# Nanobody substitutions against an acyl carrier protein

The target was an acyl carrier protein from Actinomycetes.

Target sequence: MSTHDMDELVRGALHEIAPEADLRGLAPADDLRETLGLDSLDFLQLVEVLSERTGVRIDEDDYPRLDTLAGTVEFLTSAPQRS

Starting nanobody, numbered sequentially along the chain: QVQLQESGGGLVQPGGSLRLSCSASGSTSSIAIIGWYRQALGKQRELVANIIGESYIDYIDSVKGRFTISRDNAKNMVYLQMNSLKPEDTAVYFCNAGARVPGRFLEYTKYWGQGTQVTVSS

Here is the predicted structure of the unmutated complex.
């Protein structure tokens, strides 16, 4: 999956978790949780959606890499698929 | 169903320490998030610290370096060690858990304890 395709997938997941958020102003380096006002449960739901749609296993050690849109896209593009 | 019970609150002088405990019982294997919220008089309830999953810890900025959340999975206990307490830490502290709803994708039930009062008075 290309970086562009992964970016669109991640934006789709963010829209599902936070449908009121304006993603058009979200820069790649912006902190996702602070910028979009996601609480800890929203973050967990995002991780689960991303794992389901990409087939990528996301462990708790990976969570710090998911702090920005760019970091999330890079992680999901480079990570091995689960099972 | 999950039941949460807090203990360890009390009255303390500024600069003092308290350790809060939260005992979880019931369907504890369904717990995906557990931690602490607080509510000061006349204010909205706010996050203090959460453990997401097994070990990912989230603190609000005002408590970083002073508070430590920890967990004993064998005992189903979560602790909040509160050091260098300030008058602004005065609040009712609630244990809170988010538990997965079986068979429902992305659905969680939130559970709350009764709360324990922490008062930091000069």
């Amino acid at each position: 999956m290309s970086t562009h395709d992964m970016d669109e997938l991640v934006r789709g997941a963010l829209h599902e978790i936070a449908p009121e958020a304006d993603l058009r102003g979200l820069a790649p380096a912006d902190d996702l949780r602070e910028t979009l006002g996601l609480d800890s449960l929203d973050f967990l739901q995002l991780v689960e959606v991303l794992s389901e749609r990409t087939g990528v296993r996301i462990d708790e050690d990976d969570y710090p890499r998911l702090d920005t849109l760019a970091g999330t896209v890079e992680f999901l593009t480079s990570a091995p698929q689960r099972s | 169903q999950v039941q949460l019970q807090e203990s360890g609150g009390g009255l303390v002088q500024p600069g003092g320490s308290l350790r809060l405990s939260c005992s979880a019982s019931g369907s504890t294997s369904s717990i995906a998030i557990i931690g602490w919220y607080r509510q000061a008089l006349g204010k909205q309830r706010e996050l203090v610290a959460n453990i997401i999953g097994e070990s990912y810890i989230d603190y609000i900025d005002s408590v970083k370096g002073r508070f430590t959340i920890s967990r004993d999975n064998a005992k189903n206990m979560v602790y909040l060690q509160m050091n260098s307490l300030k008058p602004e830490d005065t609040a009712v502290y609630f244990c809170n858990a988010g538990a997965r709803v079986p068979g429902r994708f992305l659905e969680y039930t939130k559970y709350w304890g009764q709360g324990t009062q922490v008062t930091v008075s000069s």

All structures and changes in binding described here were computed, not measured.

## The CDR2 and CDR3 loops

The first mutant was I52L/G53A/Y56V/F105L, and its predicted affinity far exceeded that of the starting nanobody. In CDR2, I52 had rested on target S40 and L44, whereas L52 met F43, L44 and Y63. G53 had only grazed target E60, while A53 packed against E60 and Y63. Y56 had lain on target Y63 and P64, and the smaller V56 nestled among R33, S40, F43 and Y63. In CDR3, L105 added target E48 to the existing contact with E52.

Elsewhere, binder A32 reached target L44, and S55 gained a backbone hydrogen bond to target R33. Backbone bonds to target E60 and a hydrogen bond from binder N50 to target S40 were lost. Closer nonpolar packing probably outweighed these losses, though no single substitution could be credited. This mutant became the running best.

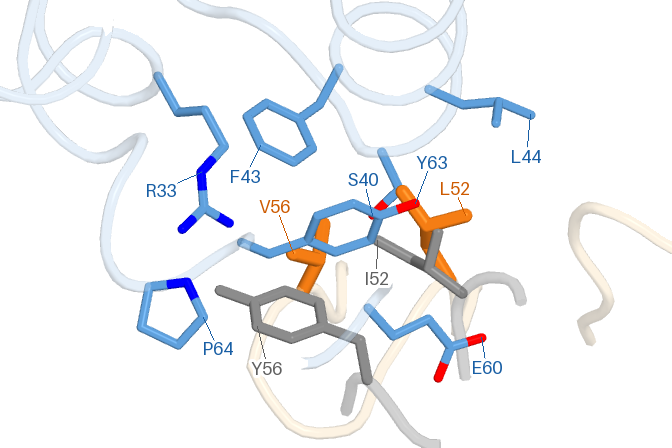
I52L and Y56V near target R33, S40, F43, L44 and Y63, with old side chains gray, new ones orange and target residues blue. The close-ups each come from a single predicted structure, whose polar contacts are dashed; some don't hold up in repeat predictions, and the text doesn't count them.

Relative to the running best, S55R/T109V was predicted to make a far poorer binder, and no reliable complex emerged. S55 in CDR2 had bonded to target R33 through its backbone, while T109 in CDR3 had no steady contact. A long, charged arginine may have disturbed the fit of CDR2.

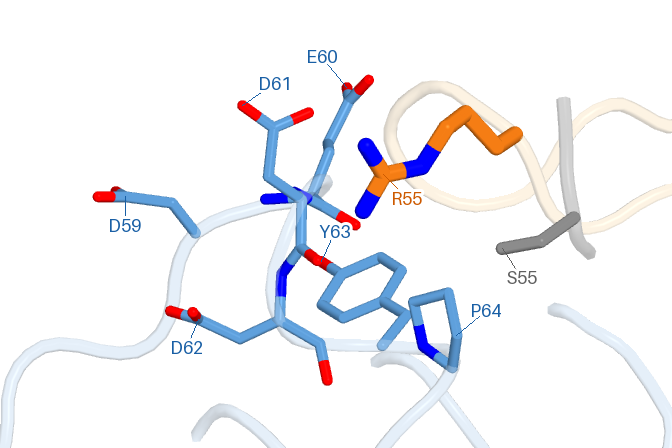
S55R, overlaid on the earlier pose, near target E60, D61, Y63 and P64.

With R100G/L106G in CDR3, the nanobody was expected to bind much less strongly. R100 had formed a salt bridge with target E48, and L106 had packed on target Q45 and V49. Glycine has no side chain for either job and also loosens a loop, which may explain why the mutant could not be placed with confidence.

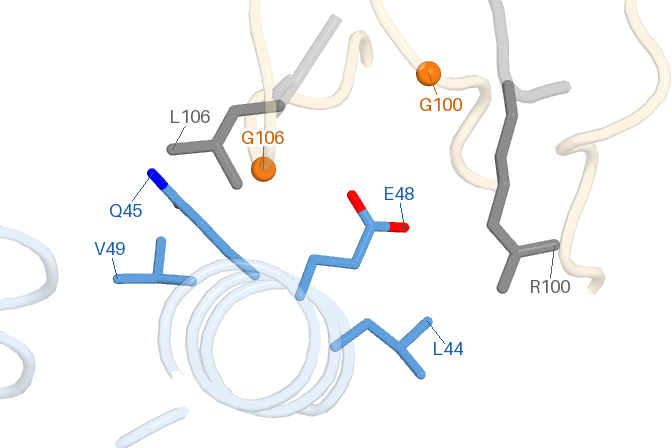
R100G and L106G beside target L44, Q45, E48 and V49.

## Around target S40 and Y63

When I33L/I57L/D58Y was made, predicted recognition of the target deteriorated sharply, leaving the binding mode uncertain. I33 in CDR1 had covered target S40, L41 and L44, while I57 only brushed S40. Despite lying near the like charge of target D39, binder D58 had hydrogen-bonded to both the backbone and side chain of S40. A bulky tyrosine probably could not reproduce those bonds, and leucine's different branching may also have mattered at position 33.

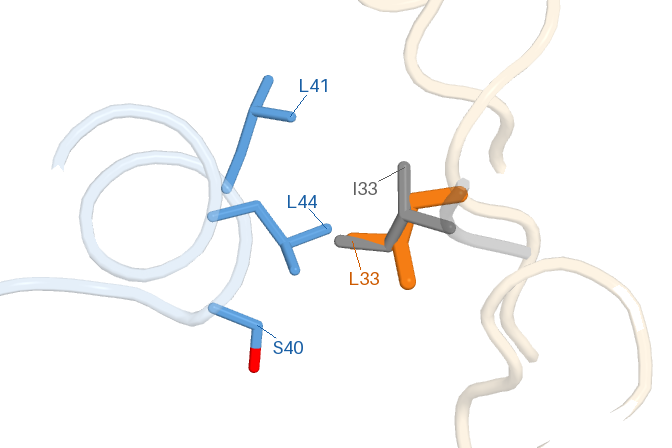
I33L beside target S40, L41 and L44.

For the E54P/S55T mutant, the computed verdict was an improved binder. E54 had made no steady contact, and P54 only lightly touched target E60. T55 kept the backbone bond to target R33. So small a change in contacts did not explain the gain, but proline may have stiffened CDR2 or removed a negative charge near acidic target residues. This became the running best.

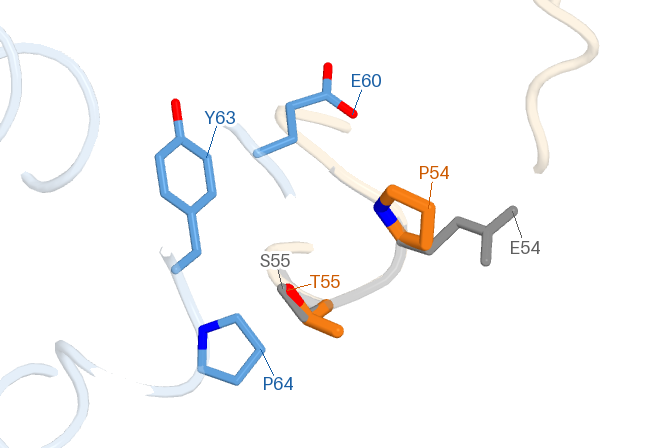
E54P and S55T near target E60, Y63 and P64.

With L52Y/I57L/L106Q, predicted binding went down steeply, and no dependable pose was found. L52 had sat against target F43, L44 and Y63, where tyrosine may have been too large. Glutamine put a polar group where L106 had packed on target Q45 and V49. Position 57 had made only a marginal contact with target S40.

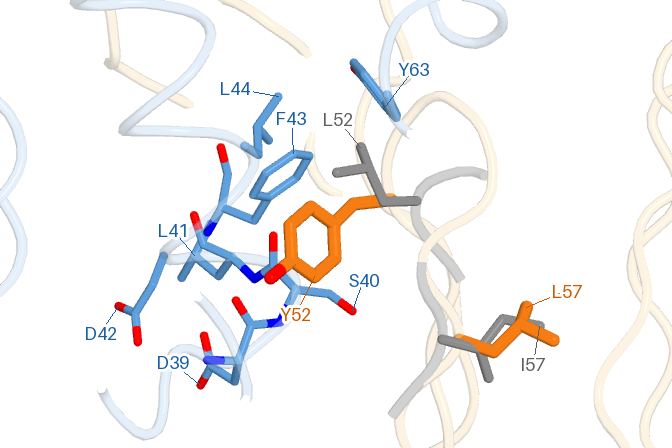
L52Y and I57L, overlaid on the earlier pose, near target S40, F43, L44 and Y63.

The modelled affinity conferred by D58L/R100Y trailed far behind that of the running best, and the complex was poorly defined. Leucine could not make the side-chain hydrogen bonds of D58 to target S40, and tyrosine lacked the charge with which R100 had paired with target E48. Losing polar anchors in both loops was a plausible cause.

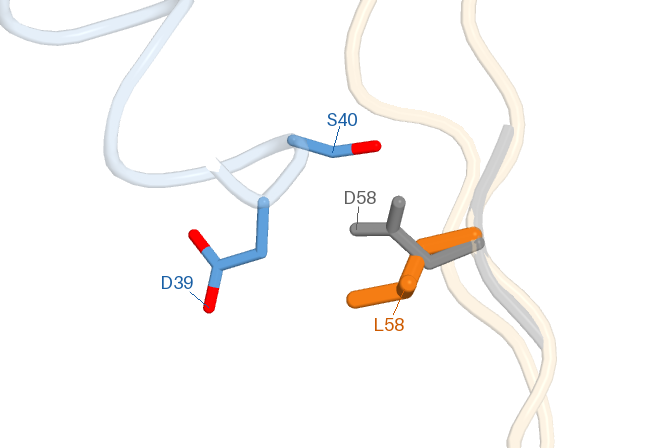
D58L, overlaid on the earlier pose, beside target D39 and S40.

## The helix from target L41 to E52

Compared with the running best, I33Y/P54E/L105K/Y108R gave a much poorer predicted binder, with no trustworthy pose. L105 had packed on target E48 and E52, and Y108 had combined packing on L44 with a hydrogen bond to E48. Positive charges might seem suited to those glutamates, but flexible, charged side chains may have packed less well. The mutant also crowded a ring into the site of I33 and removed P54, so the cause remained ambiguous.

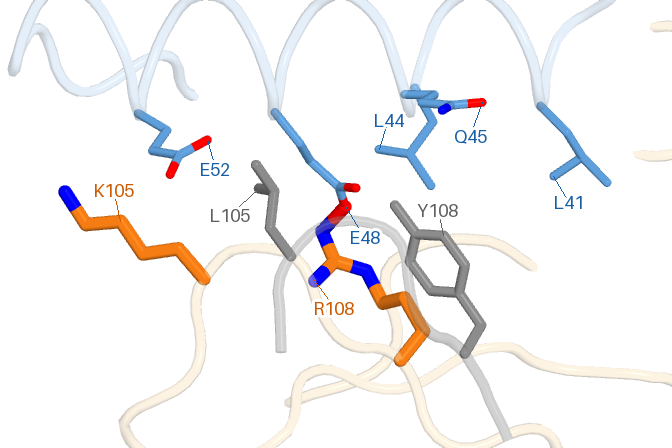
L105K and Y108R near target L41, L44, Q45, E48 and E52.

Edited by I33S/L105K/Y108K, the nanobody was predicted to bind far less strongly. S33 merely skimmed target L41 and L44, which isoleucine had covered. K105 held no steady contact, and K108 lay on target L41 and Q45 without tyrosine's bond to E48. Binder L106 shifted from target V49 to L44, while binder N50 and L52 regained contact with target S40. Neither lysine formed a salt bridge, suggesting that packing had been given up for little return.

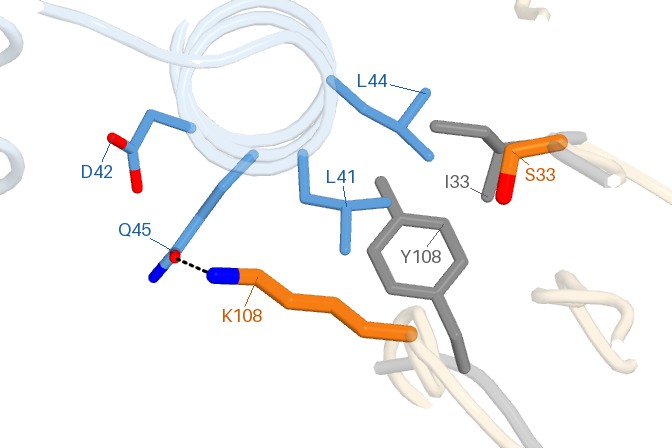
I33S and Y108K, with the old binder overlaid on the new pose, near target L41, D42, L44 and Q45.

Once T55A/I57F/Y108E was introduced, modelled recognition worsened greatly and the pose became uncertain. Glutamate replaced the ring that had packed on target L44 and put a negative charge where it might repel target E48. Alanine could in principle have kept the backbone bond from T55 to target R33, while phenylalanine added bulk near target S40.

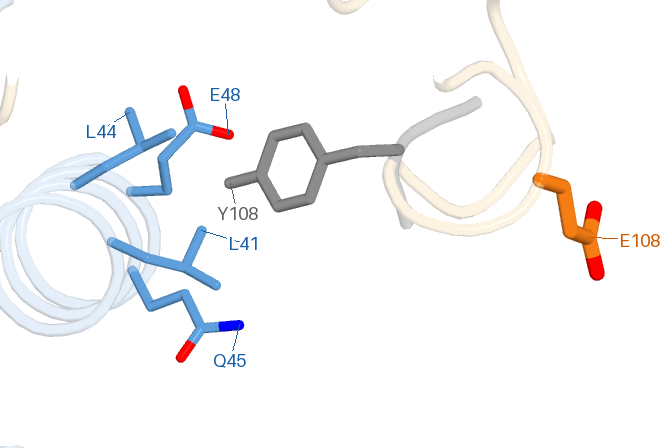
Y108E, overlaid on the earlier pose, near target L41, L44, Q45 and E48.

## The rim of the interface

The prediction for I57T/V101R was an impaired binder. T57 grazed target S40 just as I57 had, and neither valine nor arginine at CDR3 position 101 held a steady contact. The contacts did not account for the loss.

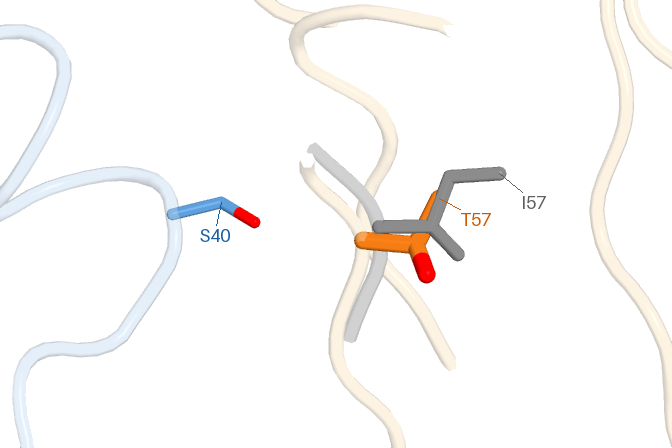
I57T beside target S40.

With G98V/V101R/T109V, all in CDR3, predicted binding went up. V98 made a light new contact with target L41, while R101 and V109, like their predecessors, had no steady partner. Elsewhere, binder T55 gained packing on target P64, Y108 gained target Q45, and D58 no longer made a close like-charge approach to target D39. The valines may have helped by shaping the loop. The mutant became the running best, showing that V101R was tolerable in this company.

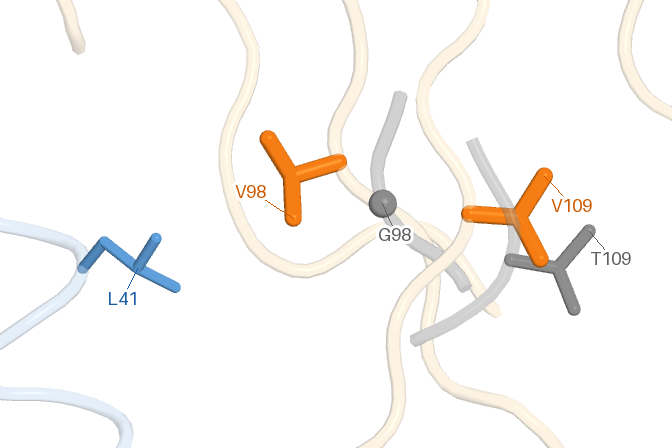
G98V and T109V, shown with target L41.

The computed affinity conferred by S30D/I57T roughly equalled that of the running best, which was retained. CDR1 position 30 had no steady contact before or after, and T57 again only brushed target S40. Both positions seemed peripheral, and the earlier loss with I57T/V101R could not simply be blamed on threonine.

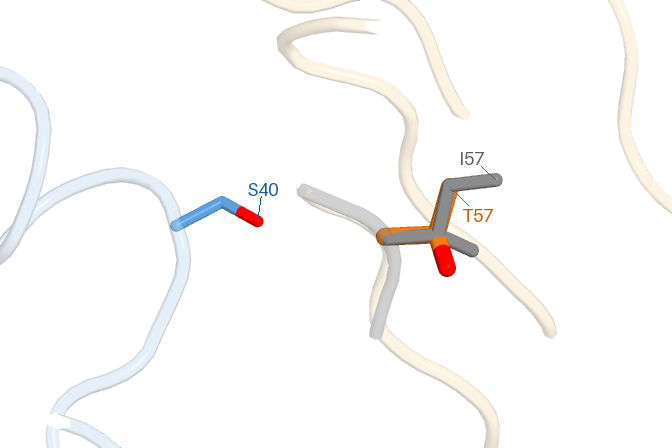
I57T next to target S40.

## The patch around target F43, L44 and Y63

Relative to the running best, I33L/L52W/D58R was predicted to yield a far poorer binder, and no convincing complex formed in the model. I33 and L52 had both packed on target L44, with L52 also meeting Y63, and tryptophan probably overfilled that space. Arginine offered a charge complementary to target D39, but was unlikely to preserve the bonds from D58 to S40.

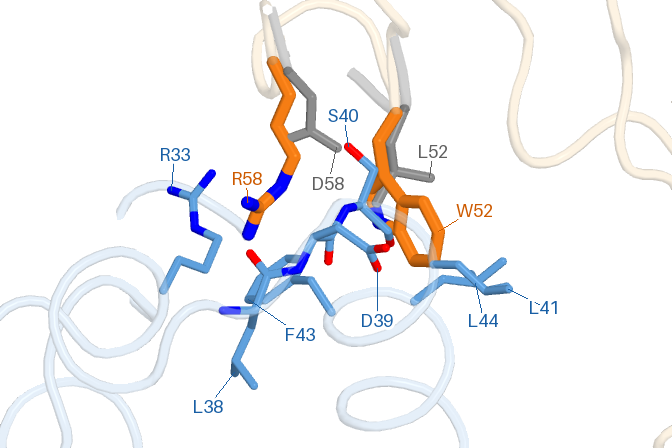
L52W and D58R, overlaid on the earlier pose, near target R33, D39, S40, F43 and L44.

Carrying A53Y/V56I/Y108H, the nanobody was expected to bind much more weakly. Y53 kept target E60 but lost Y63, and I56 kept target R33, F43 and Y63 but lost S40. H108 still touched target L44 and bonded to E48, yet covered less of the helix than tyrosine had. Binder T55 lost target R33 and P64, and a salt bridge from framework R71 to target E60 disappeared. The larger CDR2 side chains may have pushed that loop out of place.

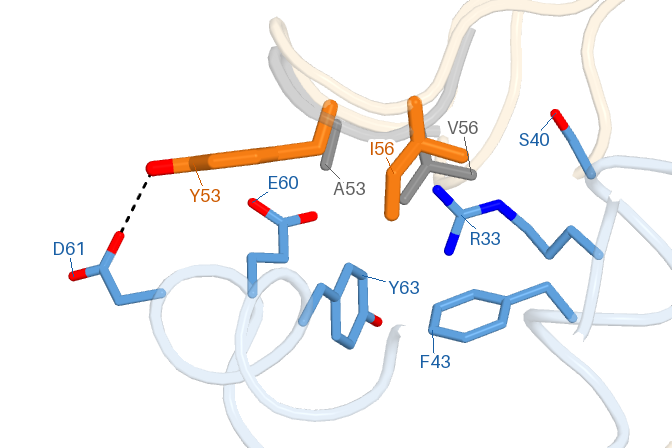
A53Y and V56I near target R33, S40, F43, E60 and Y63.

When A32V/I33Y/L52Y was made, predicted recognition deteriorated severely, with no well-defined pose. All of the original residues had packed on target L44, and every replacement was larger. Crowding around that leucine was a likely explanation.

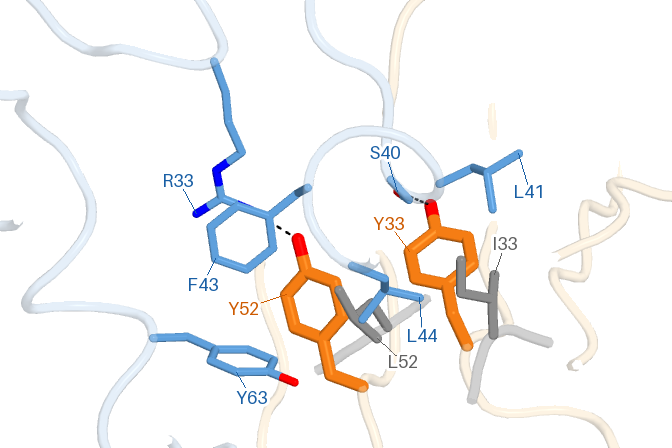
I33Y and L52Y near target S40, L41, F43, L44 and Y63.

For N50R/T55G/V56P, the computed verdict was a greatly impaired binder whose placement was uncertain. N50 had only just reached target S40, and arginine added length and charge there. Glycine and proline may have reshaped the CDR2 backbone that let T55 bond to target R33 and seated V56 against F43 and Y63.

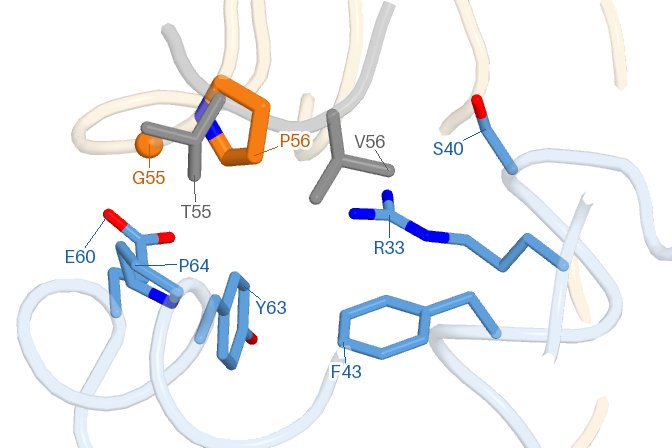
T55G and V56P near target R33, S40, F43, Y63 and P64.

With L52N/A53H/T55M/Y108Q, predicted binding fell steeply, and the model settled on no reliable arrangement. Asparagine put a polar group where L52 had met target L44 and Y63, while histidine and methionine enlarged the compact residues facing target E60 and P64. Glutamine could still donate a hydrogen bond to target E48, but lacked the broad ring of Y108. Any of these substitutions could have contributed.

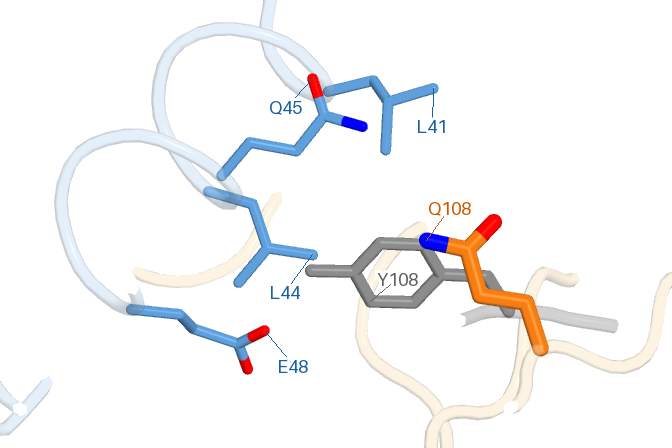
Y108Q, overlaid on the earlier pose, near target L41, L44, Q45 and E48.

## What the target wants from a binder

The best design carried I52L/G53A/E54P/S55T/Y56V/G98V/V101R/F105L/T109V. It had a confidently modelled interface and was predicted to bind far better than the starting nanobody.

Final sequence: QVQLQESGGGLVQPGGSLRLSCSASGSTSSIAIIGWYRQALGKQRELVANILAPTVIDYIDSVKGRFTISRDNAKNMVYLQMNSLKPEDTAVYFCNAVARRPGRLLEYVKYWGQGTQVTVSS

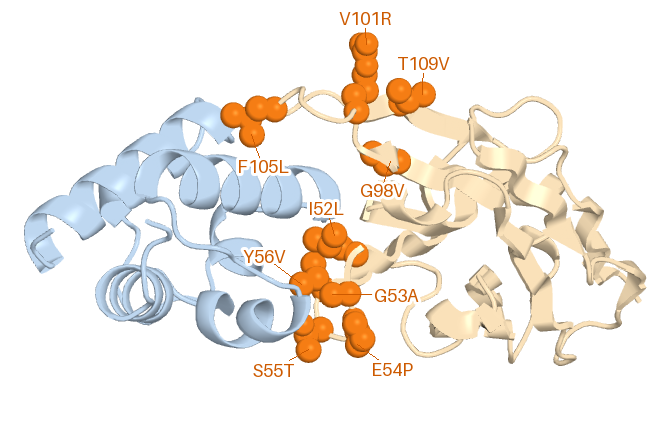
The final complex, with the target pale blue, the binder pale orange and side chains that differ from the start as orange spheres.

The predictions favored small or medium nonpolar side chains over target L41, F43, L44 and Y63, supplied by binder A32, I33, L52, A53 and V56. Next to these, they favored P54 and a compact T55 whose backbone could reach target R33. Along the target's helix, the preferred residues were leucines at binder positions 105 and 106 and a tyrosine at 108, which both covered L41, L44 and Q45 and bonded to E48.

The favored polar anchors were binder D58 for target S40, R100 for target E48 and framework R71 for target E60. Valines at binder positions 98 and 109 accompanied a gain despite little direct contact, while positions 30, 57 and 101 accepted some change.

Because substitutions always came in groups, these preferences remained inferences. The predictions argued against large rings at binder positions 33, 52 and 53, against giving up D58 or R100, and against trading the packing of L105, L106 or Y108 for charged or small polar side chains, even beside the target's glutamates.